# Designing a nanobody against a Deinococcus Roadblock/LAMTOR2 protein

A leucine on one of the target's helices sits at the heart of this site, where hydrophobic side chains from the starting nanobody converge. The target is a Roadblock/LAMTOR2 domain-containing protein from Deinococcus, and the sequence shown may be just one domain of it. All structures and outcomes here come from computed models of the interface, and none is measured.

Target: MQQIKGDRITSESQNYVSFDTGGLPLGIQKTLDAESVIISYDLRDYEGLYDQHREQILDLINSVALRHRQICFLIDRERLLICNKFYVSPETDALNLFTAQLQAIHDALLDYLTTVQEAPETAWLREARAAYLRQQPRPQA

Starting nanobody: QVQLVESGGALVQPGGSLRLSCAASGFISGILLMRWYRQAPGKEREWVAGMRYYNGETSYEDSVKGRFTISRDDARNTVYLQMNSLKPEDTAVYYCNVISLDKYWGQGTQVTVSS

A model of the two together, with the target as the first chain:
């Protein structure tokens, strides 16, 4: 049994784009040389936590990054940038390539978020964040 | 204070069908994954079904494949679980979950399958 590749790819690519209702802070940037695209997520996950937990944060990020080796995980103090860069030429099936790269970065982001939110080995981060938030001024209700 | 609210749980006979709904009380930014879990009395909560937001790809626990279908209505920001051919072992509290930049859980809706 063979699947008709072209029909499925076109339909899937349109469905990927049509679901922008949740609004992630997704950056899509065409580079200055006009031959590459960067897709990125900029997360401020470590506000108030980086200086005290630097090694644990780096170990956590590296462990997720090892599962998604085509995705770049960069930390700049409190910020985590999850991104990939890919090249487009005139011969490229740009829609198919873009769709595949978008899937890859969403898989990486999902893995990161579920790890941070649910994994037993990251419980220290949830506890540290809770402690940090308790120290912050709260708006009056 | 966005909340997820499940509805549609009921008492049904074996072989029956139910449709559960999960609605958000407000805007949720950055939805990546929508899931259903269930918890029977005395058991741990177990995953039932999931849907990736951006491509609609679905996945199911083996015991519910072919009987349960996860779906969504983007206009109403609502997730559904269609449950067919229900069995007594499907009896549980069913929970909706959304993975985004923040994690969201509903309070649960009771499904009871009994003759």
């Amino acid at each position: 049994m063979q699947q008709i590749k072209g029909d499925r790819i076109t339909s899937e690519s349109q469905n990927y784009v049509s679901f922008d209702t949740g609004g992630l802070p997704l950056g899509i940037q065409k580079t200055l040389d006009a031959e590459s695209v960067i897709i990125s997520y900029d997360l401020r996950d470590y506000e108030g936590l980086y200086d005290q937990h630097r090694e644990q944060i780096l170990d956590l990020i590296n462990s997720v990054a090892l599962r998604h080796r085509q995705i770049c995980f960069l930390i700049d103090r409190e910020r985590l940038l999850i991104c990939n860069k890919f090249y487009v030429s005139p011969e490229t099936d740009a829609l198919n390539l873009f769709t595949a790269q978008l899937q890859a970065i969403h898989d990486a982001l999902l893995d990161y978020l579920t790890t941070v939110q649910e994994a037993p080995e990251t419980a220290w981060l949830r506890e540290a964040r809770a402690a940090y938030l308790r120290q912050q001024p709260r708006p009056q209700a | 204070q966005v909340q997820l609210v499940e509805s549609g749980g009921a008492l049904v006979q074996p072989g029956g069908s139910l449709r559960l709904s999960c609605a958000a009380s407000g805007f949720i930014s950055g939805i990546l994954l929508m899931r259903w879990y269930r918890q029977a009395p005395g058991k741990e909560r177990e995953w039932v079904a999931g849907m990736r937001y951006y491509n609609g790809e679905t996945s199911y626990e083996d015991s519910v494949k072919g009987r349960f279908t996860i779906s969504r209505d983007d206009a109403r920001n609502t997730v559904y679980l269609q449950m067919n051919s229900l069995k007594p072992e499907d009896t549980a509290v069913y929970y909706c979950n959304v993975i985004s930049l923040d994690k969201y859980w509903g309070q649960g809706t009771q499904v009871t399958v009994s003759s």

Residues are numbered sequentially along each chain, without an antibody numbering scheme. The central leucine is the target's Leu110. Its helix also carries Gln103, His106, Asp107, Gln117 and Glu118, and the site extends to a loop and strand around Gly22 and Leu24. The nanobody meets this surface with its binding loops, CDR1, CDR2 and CDR3.

Each round mutates the reference, meaning the best design so far, and is judged against it.

## Round 1: F27S

What happens when F27S trades an aromatic ring in CDR1 for a small polar group? The design ranks about the same. Phe27 only grazes the target's Gly22, and Ser27 makes no lasting contact, although the pose shifts. The ring seems to contribute little, and the starting design remains the reference.

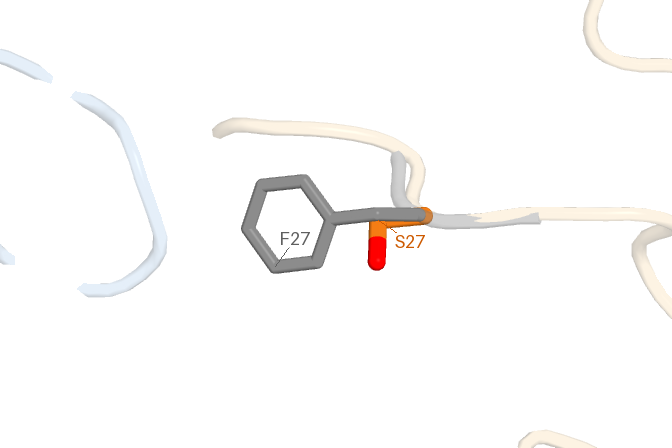
F27S with the old binder laid onto the new pose, the old side chain gray and the new one orange; target residues, blue in these close-ups, are too distant to be drawn. In every panel, a dashed line is a polar contact in that particular model; the text goes by what most predictions agree on, which may be fewer bonds.

## Round 2: S29D+L101E

How does the site take S29D+L101E, which adds negative charge to CDR1 and CDR3? The predicted effect is strongly negative. In the reference, Ser29 hydrogen-bonds to the backbone of the target's Gly23, and Leu101 rests against the target's Leu24. The variant has no reliable pose. Placing a carboxylate against a leucine may be costly, but either mutation could be responsible, and both are dropped.

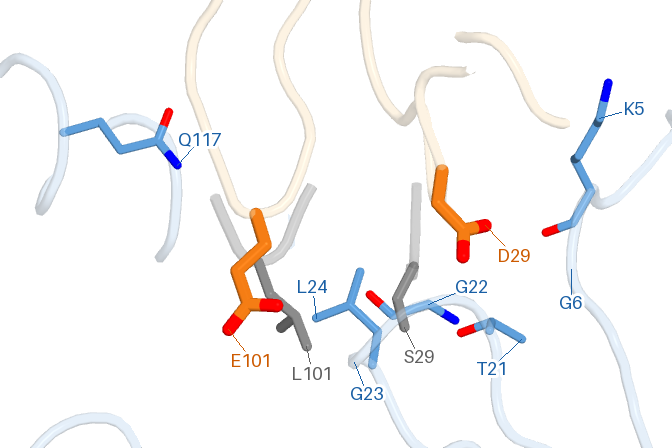
S29D+L101E, with the target's Gly22, Gly23, Leu24 and Gln117 among the residues drawn.

## Round 3: N55S

Does shortening a polar side chain in CDR2 with N55S matter? The ranking is essentially unchanged. Asn55 hydrogen-bonds to the target's Gln103, which serine hardly reaches. As the pose shifts, the binder's Ser29 gains a hydrogen bond to the backbone of target Gly22, and its Leu101 backbone gains one to target Gln117. These may offset the loss. The reference keeps Asn55.

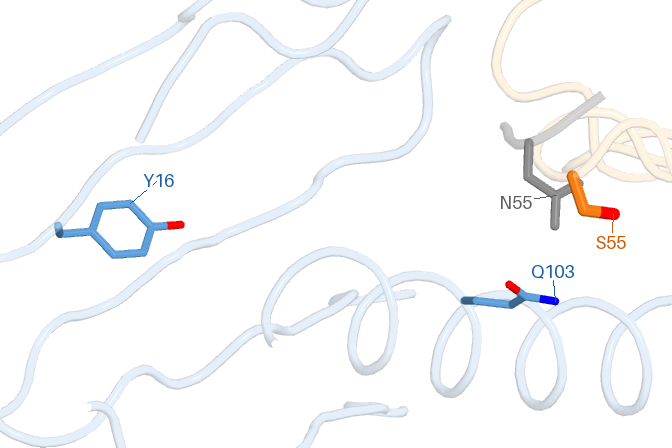
N55S beside the target's Tyr16 and Gln103.

## Round 4: I28L

What comes of I28L, which moves the branch point of a CDR1 side chain? The variant ranks higher. Ile28 just brushes the target's Gly22 and Leu28 has no stable contact, so the benefit is probably indirect.

Elsewhere, the binder's Arg52 now packs against target Leu110, its Tyr54 hydrogen-bonds to target Asp107, and its Leu101 backbone bonds to target Gln117. Leucine may let the loops settle differently. This design becomes the reference.

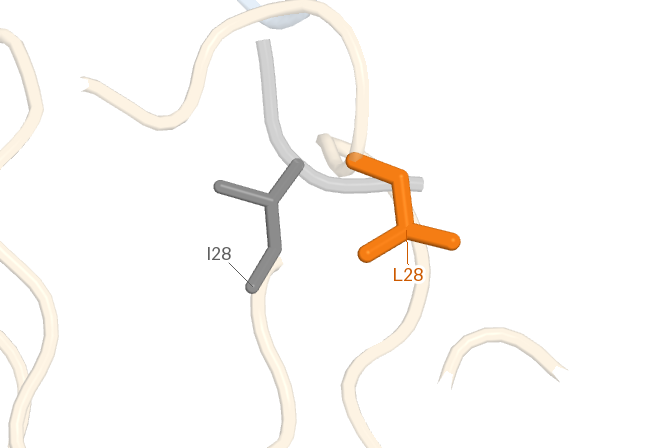
I28L with the old binder laid onto the new pose, and no target residue near enough to draw.

## Round 5: L101R

And if L101R puts a positive charge in CDR3? This design is expected to be a stronger binder. Leu101 lies against the target's Gly23, Leu24 and Leu113. In a shifted pose, Arg101 gives up Leu113 but keeps the rest of that packing and the backbone hydrogen bond to target Gln117. It also forms a salt bridge with target Asp45.

Arginine's long stem can stand in for a hydrophobic side chain while its tip reaches an acid, which plausibly outweighs having the target's like-charged Arg129 nearby. The same acid may have disfavored Glu101 in round 2. L101R joins the reference.

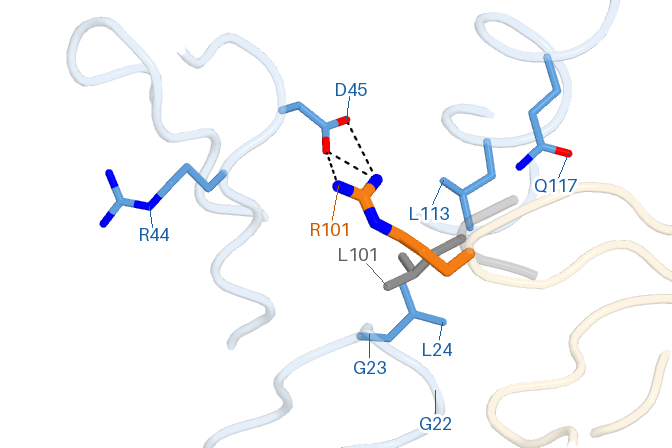
L101R with target residues including Gly23, Leu24, Asp45 and Gln117.

## Round 6: Y54F+S100L

What does Y54F+S100L do by removing hydroxyl groups from CDR2 and CDR3? It ranks far lower. In the current reference, Tyr54 leans on the target's His106, and the backbone of Ser100 hydrogen-bonds to target Gln117. The variant cannot be placed with confidence. The missing tyrosine hydroxyl or the added bulk at position 100 could be the cause, and neither mutation is kept.

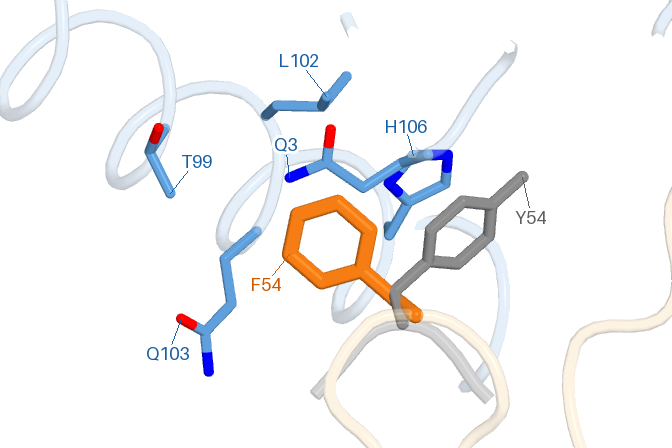
Y54F, with the target's Gln103 and His106 among the residues shown.

## Round 7: R35M+Y54W

How does R35M+Y54W fare, with a charge removed from CDR1 and a larger ring in CDR2? The prediction is for a much weaker binder. Arg35 forms a salt bridge with the target's Glu118, which methionine cannot do, and tryptophan needs more room than Tyr54 takes beside target His106. No dependable pose emerges to separate these explanations, and the reference stands.

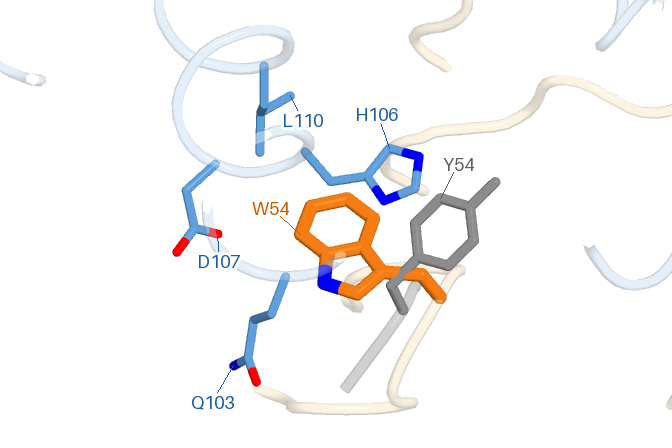
Y54W alongside the target's Gln103, His106, Asp107 and Leu110.

## Round 8: S29F

What is the effect of S29F, which brings an aromatic ring into CDR1? The predicted effect is negative. Ser29 hydrogen-bonds to the backbone of the target's Gly22, whereas Phe29 packs against target Gly6 and Thr21. The binder's Arg101 also ends up clear of target Arg129, yet that relief is not enough. A small polar group appears to suit these loops better than a ring, so Ser29 stays.

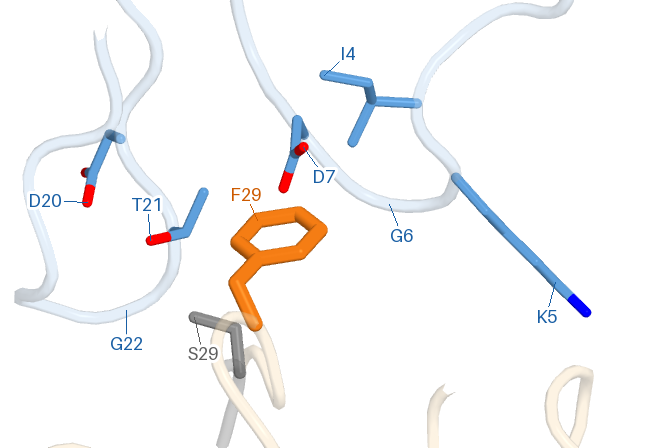
S29F among target residues including Gly6, Asp7, Thr21 and Gly22.

## Round 9: F27S+Y53M

Where does F27S+Y53M land, replacing aromatic residues in both CDR1 and CDR2? It ranks higher. Phe27 skims the target's Gly6, and Ser27 is similarly marginal near target Lys5 and Gly6. Tyr53 has only a glancing contact with that lysine, and Met53 has no persistent partner.

The binder's Leu32 gains packing against target Leu24, while its Ser29 loses the bond to target Gly22. Better seating of Leu32 may explain the result. F27S alone made no clear difference in round 1, but that was a different reference, so neither mutation can claim the credit. Both are carried forward.

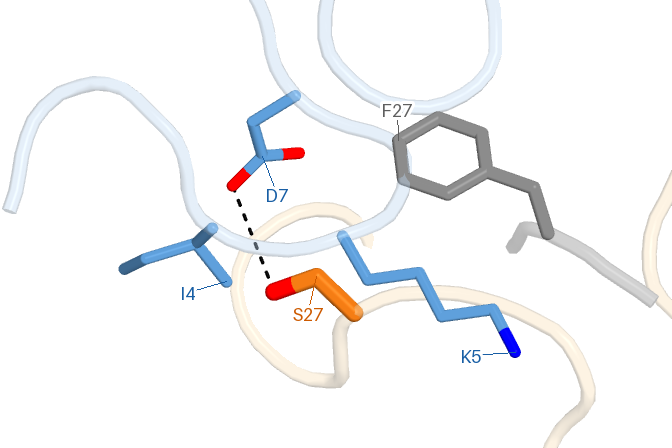
F27S with the old binder laid onto the new pose, near the target's Ile4, Lys5 and Asp7.

## Round 10: Y54K

What if Y54K exchanges the CDR2 ring for a flexible, positive chain? The design falls far down the ranking. By now Tyr54 packs against the target's Gln103, His106, Asp107 and Leu110, and hydrogen-bonds to Asp107. With lysine, the pose becomes uncertain.

Lysine could in principle pair with the aspartate, but it lacks tyrosine's broad, flat surface. Together with rounds 6 and 7, this suggests that ring shape and hydroxyl may both matter, although only this round isolates the position. Tyr54 is retained.

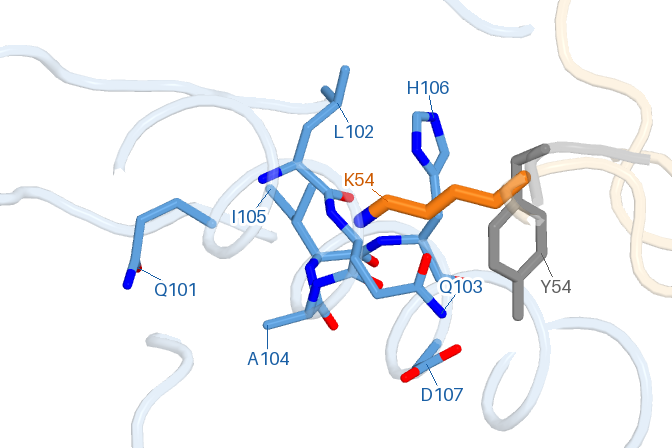
Y54K with the variant laid onto the earlier design's pose, by the target's Gln103, His106 and Asp107.

## Round 11: R35N

How does R35N, a shorter and neutral residue in CDR1, compare? Its predicted effect is sharply negative. The salt bridge from Arg35 to the target's Glu118 disappears, and Asn35 finds no regular partner. The binder's Ile99 also loses its packing against target Thr114. Arginine's reach and charge seem to secure this end of the helix, consistent with round 7. The reference is unchanged.

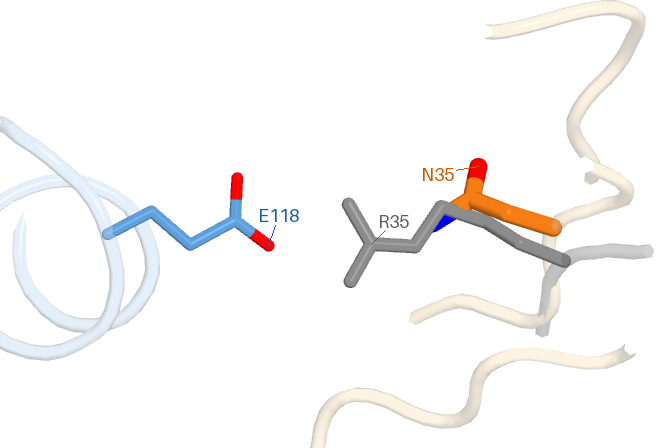
R35N and the target's Glu118.

## Round 12: I99L

What follows from I99L, a swap between isomers in CDR3? A far weaker binder is expected. Ile99 fits against the target's Leu110 and Thr114, and the leucine variant yields no trustworthy pose. Since size and hydrophobicity are nearly identical, shape is the likely issue: isoleucine branches nearer the backbone, which affects both packing and main-chain preference. Ile99 remains.

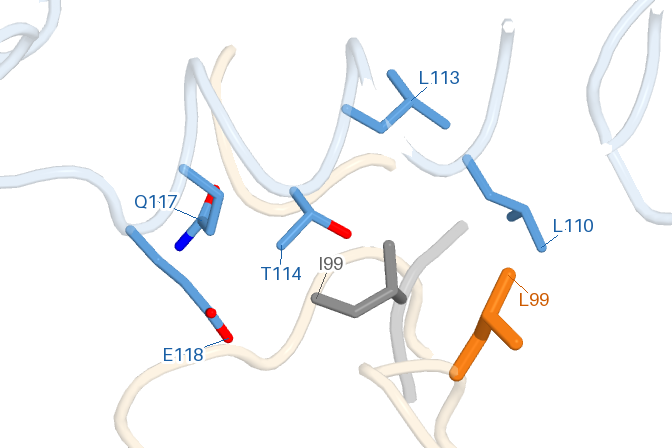
I99L with the target's Leu110, Leu113, Thr114, Gln117 and Glu118.

## Round 13: G30N+L32Y

What happens when G30N+L32Y enlarges two CDR1 residues? The variant ranks much lower. Gly30 lightly touches the target's Thr21 and Leu24, while Asn30 packs against target Gly22. Leu32 nestles among the target's Leu24, Leu109, Leu110 and Leu113. Tyr32 keeps these except Leu110, adds packing on target Thr21 and Gly22, and hydrogen-bonds to the Thr21 backbone.

New contacts therefore need not help. Losing the central leucine or the flexibility of glycine may cost more than they return. Both mutations are discarded.

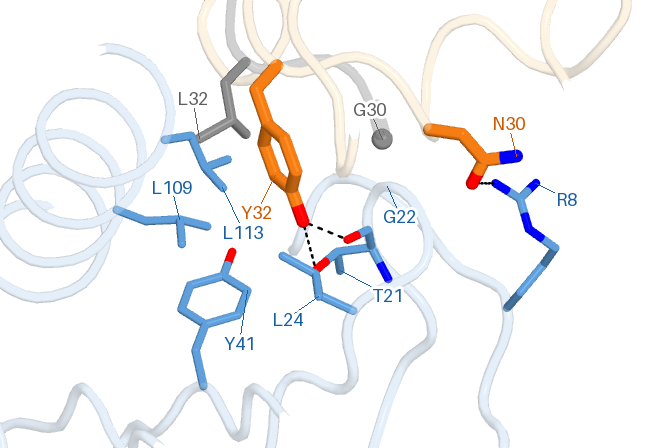
G30N+L32Y, with the target's Thr21, Gly22, Leu24, Leu109 and Leu113 among those drawn.

## Round 14: S27M

How does the design respond to S27M, a longer, nonpolar side chain in CDR1? The predicted effect is large and negative. Ser27 only just reaches the target's Lys5 and Gly6, and Met27 holds no consistent contact. The pose shifts, costing the binder's Tyr54 its packing on target Leu110 and the binder's Lys103 its salt bridge with target Glu118.

Local contacts do not explain this, nor does bulk alone, since phenylalanine was tolerated earlier. The reference keeps Ser27.

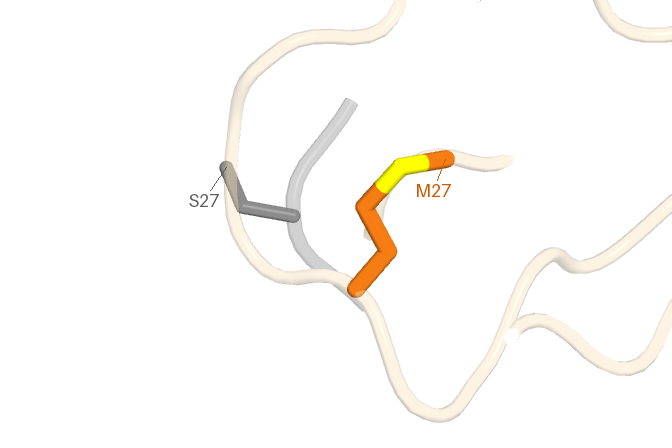
S27M with the old binder laid onto the new pose, and no target residue within drawing range.

## Round 15: S100Y

What does S100Y bring by placing a large ring in CDR3? It ranks far below the reference. Tyr100 preserves the backbone hydrogen bond that Ser100 makes to the target's Gln117, and it both packs on target Gly22 and bonds to its backbone.

However, the binder's Leu32 loses target Leu24, and its Ile99 loses target Thr114. Added bulk seems to disturb the neighboring packing, as it may also have done in round 6. Ser100 stays in place.

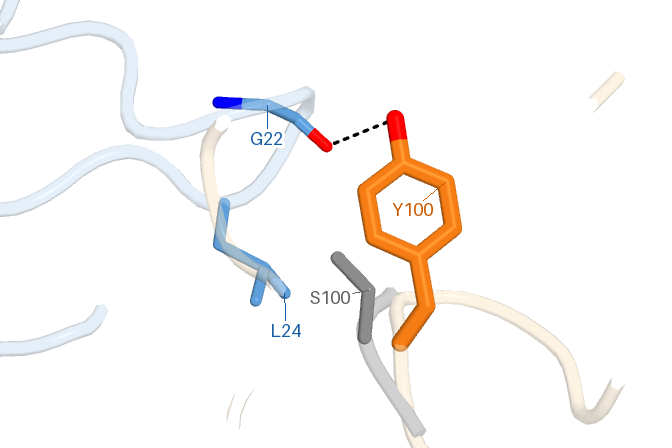
S100Y next to the target's Gly22 and Leu24.

## Round 16: R52P

What results from R52P, which puts a rigid residue in CDR2? The variant is predicted to be a weaker binder. Arg52 forms a salt bridge with the target's Asp107 and lies against target Leu110. Proline loses the bridge and scarcely meets the leucine, and it may also constrain the loop. Arg52 is kept.

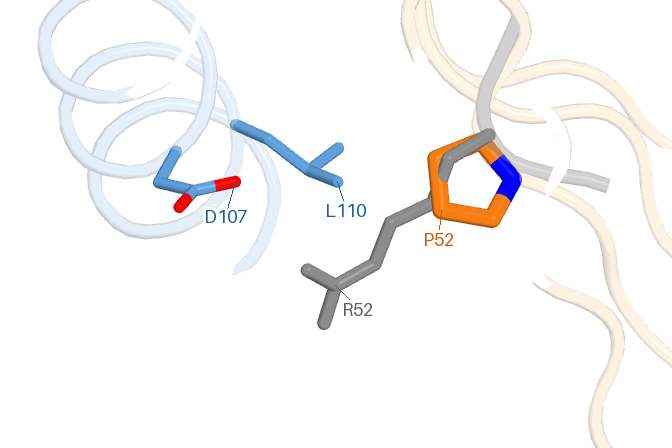
R52P with the target's Asp107 and Leu110.

## What this target wants from a binder

The best design is the reference from round 9, carrying F27S+I28L+Y53M+L101R. It ranks far higher than the starting nanobody, and its interface is predicted with confidence.

Final nanobody: QVQLVESGGALVQPGGSLRLSCAASGSLSGILLMRWYRQAPGKEREWVAGMRMYNGETSYEDSVKGRFTISRDDARNTVYLQMNSLKPEDTAVYYCNVISRDKYWGQGTQVTVSS

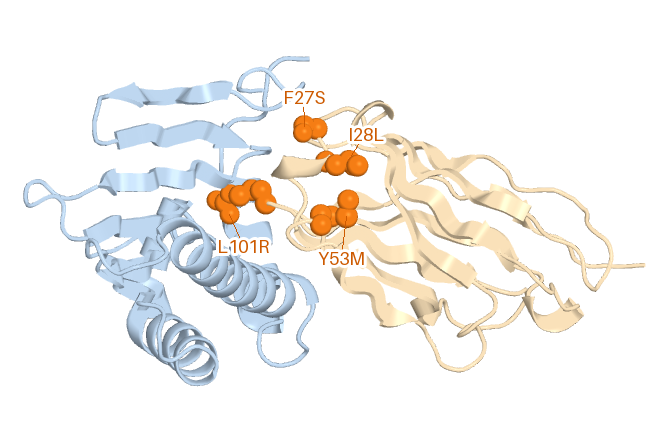
The whole final complex, with the target pale blue, the binder pale orange and the side chains that differ from the start as orange spheres.

The predictions favor a closely fitted aliphatic center. The binder's Leu32, Leu33 and Ile99 cover the target's Leu110, with Leu32 extending across the neighboring leucines and Ile99 reaching target Thr114. Beside them, the binder's Tyr54 supplies a ring to lie on the helix and a hydrogen bond to target Asp107.

Around this center, the models favor long, positive side chains facing the target's acids: Arg52 for Asp107, Arg101 for Asp45, and Arg35 and Lys103 for Glu118. The CDR3 backbone hydrogen-bonds to target Gln117. Small serines suit binder positions 100 and 29, the latter now bonding to target Asp7, while position 55 accepts asparagine or serine. Ser27, Leu28 and Met53 make little direct contact and probably matter, if at all, through how the loops sit.

The predictions argue against removing the arginines' charges, replacing Tyr54, adding bulk at binder positions 29 and 100, or putting methionine at 27. Paired mutations also cast doubt on acids at 29 and 101 and on larger residues at 30 and 32. At position 99, even isoleucine's close relative leucine is disfavored.